Nanobody designs against a VRR-NUC domain-containing protein

Target sequence: MEEKRIEQKLVRMTSRLGGVALKFISPGCAGVPDRLVLMPGGKAAFVEVKAPGRKPRPLQIRRISQLRRLGFQVFVVDGTDQIEEVLQKIGGDA

Starting nanobody, numbered sequentially along the chain: QVQLVETGGGLVQAGGSLRLSCAASGSISSINEMGWFRQAPGKEREFVATIASIDGSTYYADSVKGRFTISRDNGKNMVYLQMHSLKPEDTAIYYCAAYRIIFSSSLNDPDYWGQGTQVTVSS

The predicted pose of the binder on its target:
């Protein structure tokens, strides 16, 4: 329930900034983050949403490390108060 | 939070070896990965190596592959950087770094930094 609220805010705020937060599904590749956030200017990040205080499962943690090593931004968020900062880092991060 | 303390820096001749250590303390269970960065005089800080807590997998910058080895102890609160075949261009302040599980962003944006230890490689 709280996780869904956080995810909904991510989707809405991404849209307001001219981007899209796609549901990301990768058959055959477990543990990928739930959302691919695309922003104007060709900027992209993976975002995993968790209920407050919850951690990603071990396979998800391994996948996050893998994606970061490939050069992608990967966020794990567990609060609605984090969404604005995440989107700023995606769109404004040098 | 998390404190990181580096030791093992010093002066070494080109072709020599040096081992850096990083001790982590505090909320260690909140960390998914630890690593090393370096900053040479007049240059931007650059990534050197990381090791993941979950499975011990490692990742290296191209400039150090085959010469440097990152490792950790079984307690996961000590991380080491074994450096071999050192070159003058390896001269830098070396920083231990750590990545949180929650709200970390990218490889080049770790959440915690040590104070750094100087490595000087003379020719």
């Amino acid at each position: 329930m709280e996780e869904k609220r956080i995810e909904q805010k991510l989707v809405r705020m991404t849209s307001r900034l001219g981007g899209v937060a796609l549901k990301f599904i990768s058959p055959g590749c477990a543990g990928v983050p739930d959302r691919l956030v695309l922003m104007p200017g060709g900027k992209a990040a993976f975002v995993e949403v968790k209920a407050p205080g919850r951690k990603p499962r071990p396979l998800q943690i391994r996948r996050i490390s893998q994606l970061r090593r490939l050069g992608f931004q990967v966020f794990v968020v567990d609060g609605t108060d984090q969404i604005e900062e995440v989107l700023q880092k995606i769109g404004g991060d040098a | 939070q998390v404190q990181l303390v580096e030791t093992g820096g010093g002066l070494v001749q080109a072709g020599g070896s040096l081992r850096l250590s990083c001790a982590a303390s505090g909320s260690i269970s909140s960390i998914n990965e630890m690593g090393w960065f370096r900053q040479a005089p007049g240059k931007e800080r650059e990534f050197v190596a990381t090791i993941a807590s979950i499975d011990g997998s490692t990742y290296y910058a191209d400039s150090v592959k085959g010469r440097f080895t990152i490792s950790r102890d079984n307690g996961k609160n000590m991380v080491y950087l074994q450096m071999h075949s050192l070159k003058p261009e390896d001269t830098a302040i070396y920083y231990c770094a750590a990545y949180r599980i929650i709200f970390s962003s990218s490889l080049n944006d770790p959440d915690y930094w040590g104070q750094g230890t100087q490595v000087t490689v003379s020719s």

All structures and binding effects described here are predictions from computer models, not measurements.

Design 1. S57K and S105T together were predicted to weaken binding greatly relative to the parent, the best design so far and here the starting nanobody. In the parent, Ser57 in CDR2 hydrogen-bonded to target Arg69, while Ser105 in CDR3 lay against target Phe75 and made backbone hydrogen bonds to Arg68 and Val74. The variant could not be placed reliably. Lysine near Arg69 may have been repelled, or branched threonine may have fitted poorly. Both mutations were dropped.

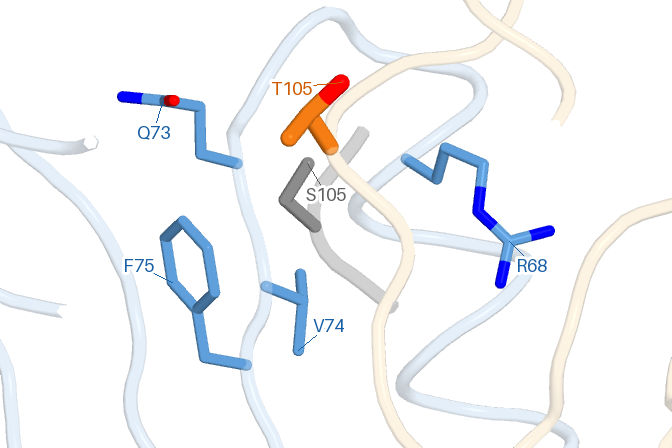
S105T near target Arg68, Gln73, Val74 and Phe75; close-ups show old side chains in gray, new ones in orange and target residues in blue. The close-ups each come from a single predicted structure, whose polar contacts are dashed; a bond that most other predictions lack is treated as absent in the text.

Design 2. With S105R alone, predicted binding was weaker. A long, charged side chain replaced the small serine beside the target's Val74 and Phe75, but the modelled complex was too uncertain to show what became of those contacts. The parent stayed unchanged.

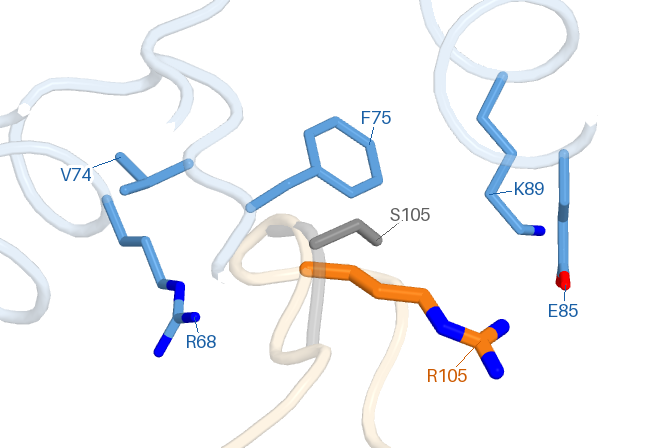
S105R with target Arg68, Val74, Phe75, Glu85 and Lys89.

Design 3. The CDR3 pair I102F and F103M was expected to help. Ile102 had touched only target Val76, whereas Phe102 spread across Lys55, Val76, Val77 and Asp78. Met103 preserved the backbone pairing with Val76 and the contacts with Gln82, Glu85 and Val86 on a target helix. The broader aromatic surface plausibly outweighed the loss of a salt bridge between binder Asp109 and target Lys89, though neither mutation was tested alone. Both were carried forward.

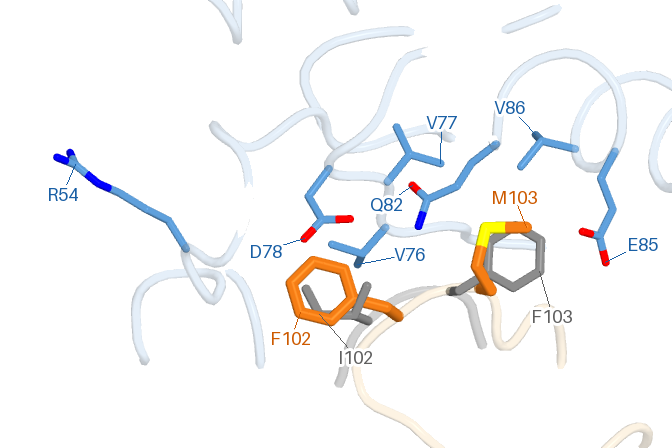
I102F and F103M with target Val76, Val77, Asp78, Gln82, Glu85 and Val86.

Design 4. S105R, made on the new parent, was predicted to strengthen binding and was kept. Arg105 gave up the serine's backbone bond to target Arg68, but retained the Val74 pairing and Phe75 contact. It also lay along Gln73 and hydrogen-bonded to that residue and to the backbone of Lys89. The same mutation had been expected to hurt in design 2, so its value apparently depended on its neighbors at binder positions 102 and 103.

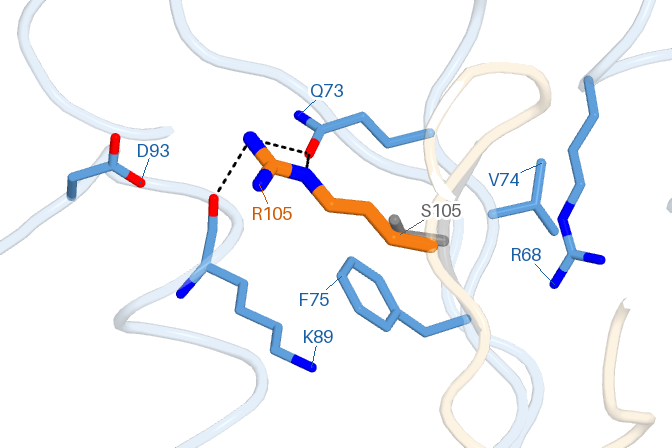
S105R with target Arg68, Gln73, Val74, Phe75 and Lys89.

Design 5. Predicted binding was stronger with Y99I and I101L in CDR3. Tyr99 had made no lasting contact, and Ile99 only grazed target Arg68. Leu101 kept the contact with target Pro56, exchanged Lys55 for Ile61 and gained a backbone hydrogen bond to Arg68. Elsewhere, binder Asn32 bonded to target Ser65, the backbone of binder Arg100 bonded to Arg68, and Phe102 reached target Pro56. These scattered gains suggest that the loops settled more closely onto the target. Both mutations were retained.

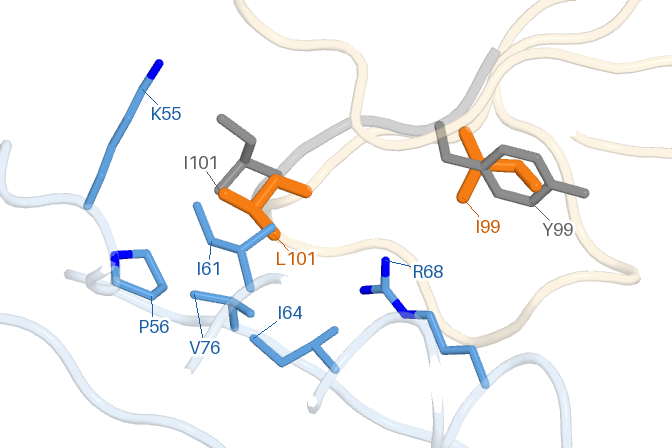
Y99I and I101L with target Lys55, Pro56, Ile61 and Arg68.

Design 6. I54L in CDR2 and S106N in CDR3 were together expected to help, and joined the parent. Leu54 kept isoleucine's contacts with target Pro58 and Ile61 and extended along the helix to Arg62. Ser106 had only brushed target Arg68 and Phe72, while the longer Asn106 rested against Arg68 and hydrogen-bonded to the backbone of Gly71. Either the wider nonpolar contact or the new polar bond could account for the gain.

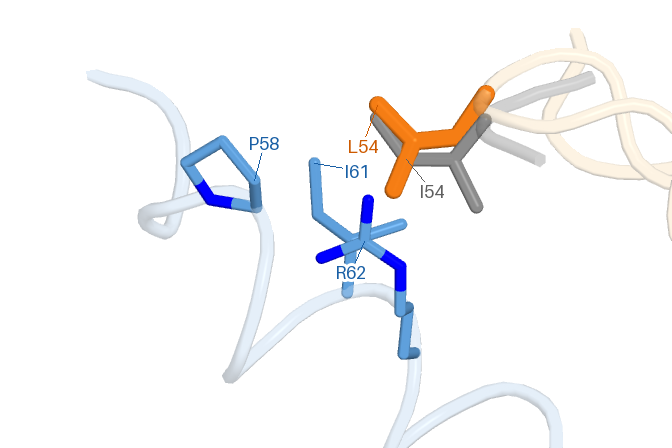
I54L with target Pro58, Ile61 and Arg62.

Design 7. Combining M103E with R105S made predicted binding much weaker. Glu103 kept its backbone bonds and hydrogen-bonded to target Gln82, but lost methionine's contacts with Glu85 and Val86 and brought a negative charge close to Glu85. Ser105 recovered its backbone bond to target Arg68 but lost the hydrogen bonds to Gln73 and Lys89. Binder Asn106 also let go of Arg68 and Gly71. Charge repulsion probably added to the cost of undoing design 4, and neither mutation was kept.

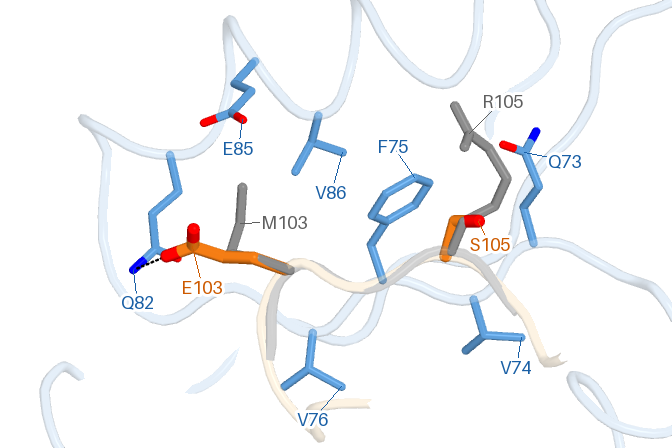
M103E and R105S with target Gln73, Phe75, Val76, Gln82, Glu85 and Val86.

Design 8. The CDR1 mutations N32D and E33L were expected to hurt badly. In the parent, Asn32 hydrogen-bonded to target Ser65 and Glu33 formed a salt bridge with target Arg69. No dependable arrangement emerged for the variant. Leucine cannot form a salt bridge, and an aspartate one position away may have been unable to take over that role. The pair was discarded.

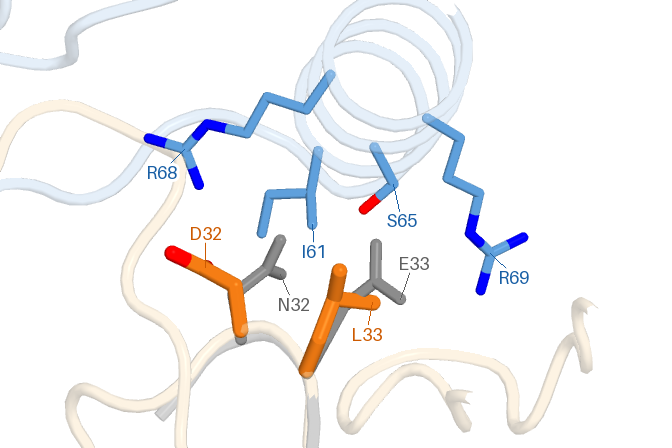
N32D and E33L, laid onto the parent's pose, with target Ile61, Ser65, Arg68 and Arg69.

Design 9. Y59W in CDR2, with L107V and N108Y in CDR3, was predicted to strengthen binding. Trp59 lay against target Arg69, as tyrosine had, and added a hydrogen bond to its backbone. Val107 touched both Arg68 and Arg69, where leucine had touched only the latter. Asn108 had lacked a stable partner, but Tyr108 met target Arg69 and Gly71 and also bonded to the Arg69 backbone. Aromatic rings pack well against arginine, and their polar groups can bond to exposed carbonyls at a helix end, which may explain the gain. All three were carried forward.

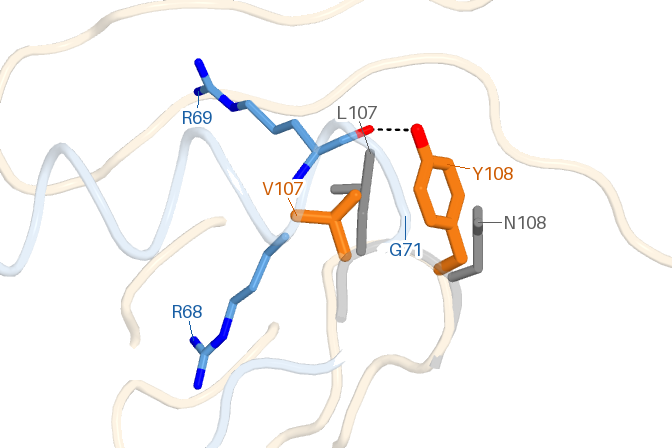
L107V and N108Y with target Arg68, Arg69 and Gly71.

Design 10. With A52Y in CDR2 and Y108F, predicted binding was far weaker. Ala52 had scarcely reached target Arg69. Tyr52 contacted target Ile61, Arg62 and Ser65 and bonded to the helix backbone, while Phe108, lacking a hydroxyl, lost Arg69 and kept only Gly71. Binder Asn106 gained packing with Gly71, but Glu33 lost its bond to Ser65, Leu54 lost Ile61, and Trp59 lost its bond to Arg69. The bulky tyrosine may have displaced its neighbors, although its effect cannot be separated from that of Y108F. Neither was kept.

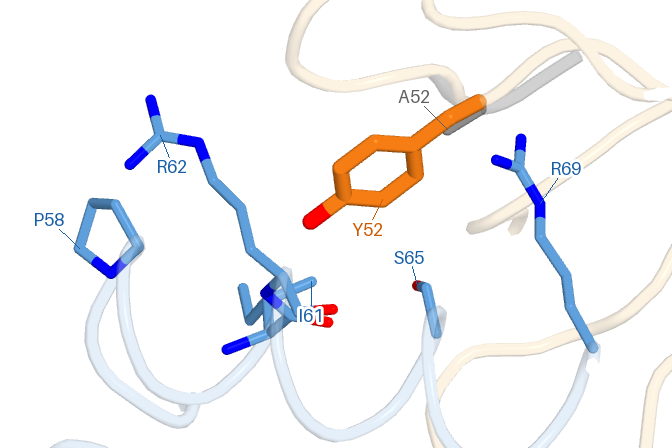
A52Y with target Pro58, Ile61, Arg62, Ser65 and Arg69.

Design 11. A52L alone left predicted binding about the same. Leu52 reached target Ser65, which alanine had not, but binder Asn32 lost its hydrogen bond to that serine. The position apparently tolerated a medium-sized side chain, with one interaction traded for another. The parent kept Ala52.

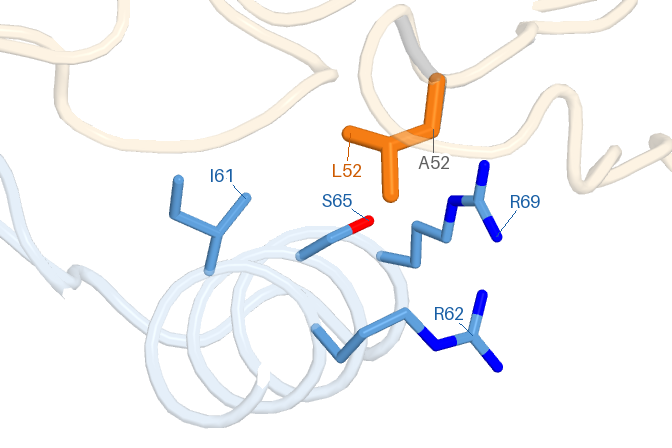
A52L with target Ile61, Arg62, Ser65 and Arg69.

Design 12. M103Y and N106E were predicted to weaken binding sharply and were dropped. Met103 had fitted against target Gln82, Glu85 and Val86, and Asn106 had bonded to the Gly71 backbone. The variant's placement was uncertain, so any explanation is tentative. Glutamate cannot donate a hydrogen bond as asparagine does, and tyrosine may have fitted poorly at 103, although phenylalanine had been accommodated there at the start.

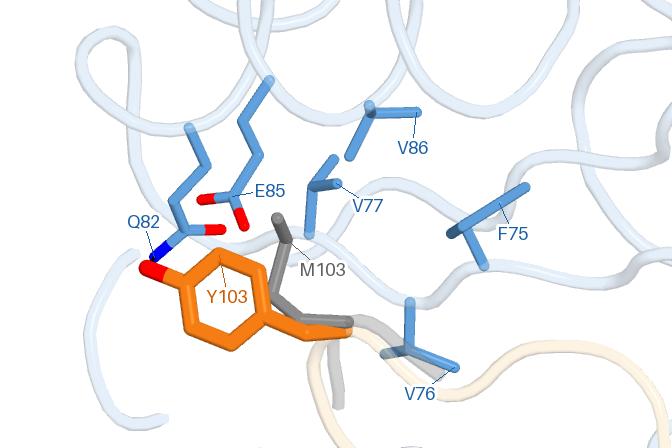
M103Y with target Phe75, Val76, Val77, Gln82, Glu85 and Val86.

Design 13. Predicted binding was much weaker with W59V, S104W and Y108W, and the parent was retained. Trp59 and Tyr108 had both leaned on target Arg69 and bonded to its backbone, and Ser104 had made a backbone bond to target Arg68. Modelling gave no trustworthy complex. Valine may have been too short to reach Arg69, and either new tryptophan may have been too large for its site.

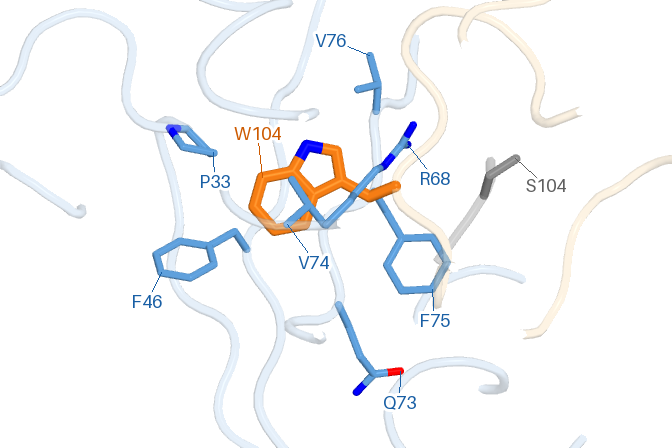
S104W, laid onto the parent's pose, with target Arg68, Gln73, Val74, Phe75 and Val76.

Design 14. The pair N32Q and Y108D was expected to hurt severely. Gln32 still touched target Ser65 but hydrogen-bonded to Arg68 instead. Asp108 made no persistent contact, despite a charge that might have suited the target's arginines. Binder Ser57 and Trp59 lost hydrogen bonds to Arg69, and Asn106 lost its bond to Gly71, although Phe102 gained contact with Pro56. Removing the tyrosine probably loosened the cluster around Arg69, but N32Q may have contributed. Both were discarded.

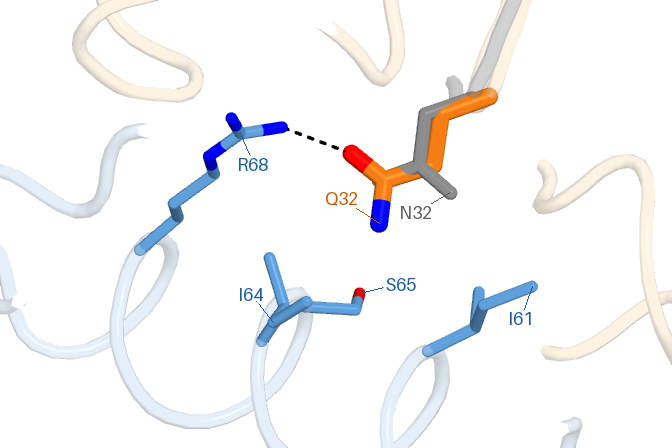
N32Q with target Ile61, Ile64, Ser65 and Arg68.

Design 15. S29D in CDR1, with L54Y and T58P in CDR2, made little difference to predicted binding. Positions 29 and 58 stayed at the margin, only skimming target Lys55 and Arg69, respectively. Tyr54 kept leucine's contacts with target Ile61 and Arg62 but exchanged Pro58 for Ser65. Binder Glu33 lost its bond to Ser65, and Asp55 its salt bridge with Arg62. The ring's contacts may have offset those losses, and the parent was left as it was.

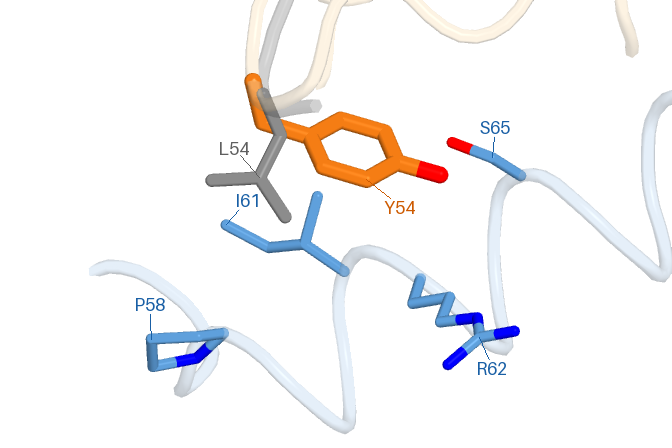
L54Y with target Pro58, Ile61, Arg62 and Ser65.

Design 16. I51V in CDR2 and N106R were predicted to weaken binding and were not kept. Val51, like isoleucine, hardly met target Arg69. Arg106 preserved asparagine's interactions with target Arg68 and Gly71, added packing against Gly71 and formed a salt bridge with target Asp93. Binder Phe102 also reached Pro56, and Val107 gained a backbone bond to Arg68. These added contacts do not explain the outcome.

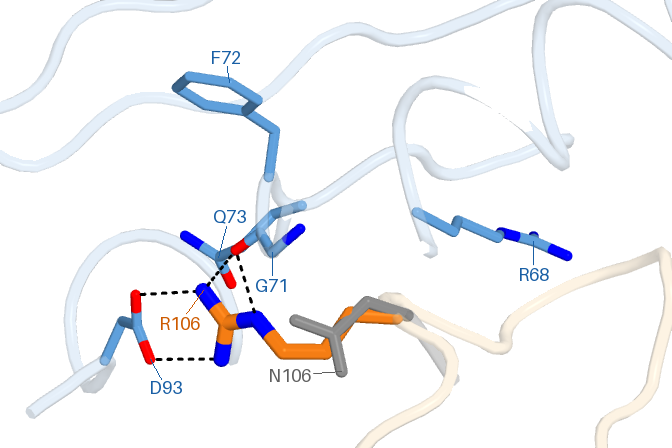
N106R with target Arg68, Gly71, Phe72, Gln73 and Asp93.

Design 9 was the best overall, with a confidently modelled interface and much stronger predicted binding than the starting nanobody. It carried I54L, Y59W, Y99I, I101L, I102F, F103M, S105R, S106N, L107V and N108Y.

Final sequence: QVQLVETGGGLVQAGGSLRLSCAASGSISSINEMGWFRQAPGKEREFVATIASLDGSTWYADSVKGRFTISRDNGKNMVYLQMHSLKPEDTAIYYCAAIRLFMSRNVYDPDYWGQGTQVTVSS

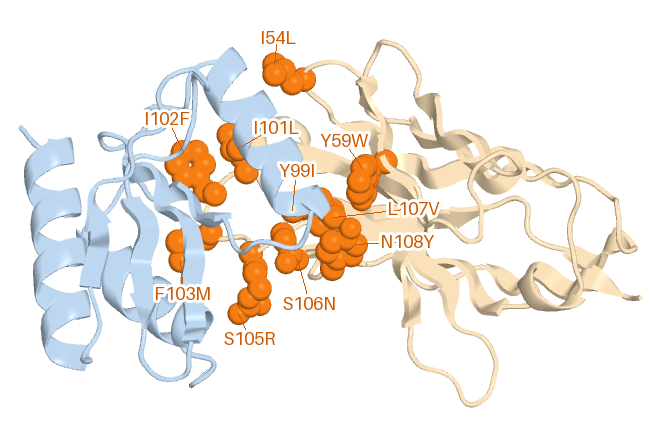
The final complex, with the target in pale blue, the binder in pale orange and side chains that differ from the start as orange spheres.

The predictions favor a CDR3 whose backbone pairs with the target strand, through binder position 103 to Val76 and 105 to Val74, and also bonds to target Arg68. Around that pairing they favor leucine at 101 against Ile61, an aromatic ring at 102 over Val76 to Asp78, and a flexible nonpolar side chain at 103 against Gln82, Glu85 and Val86. Arginine at 105 was favored only once Phe102 and Met103 were present.

Around target Arg69, the predictions favor acidic Glu33, small polar Ser57, compact Val107, and aromatics that can donate hydrogen bonds, Trp59 and Tyr108. Binder Asn106 suits the backbone of target Gly71, Asn32 suits Ser65, and Leu54 and Asp55 suit the helix face from Pro58 to Arg62.

The predictions argue against an acid at 103 near target Glu85, either charge at 106, very bulky residues at 52 or 104, and loss of the binder side chains surrounding Arg69. These cautions come from combined mutations, so they are less certain for any single position.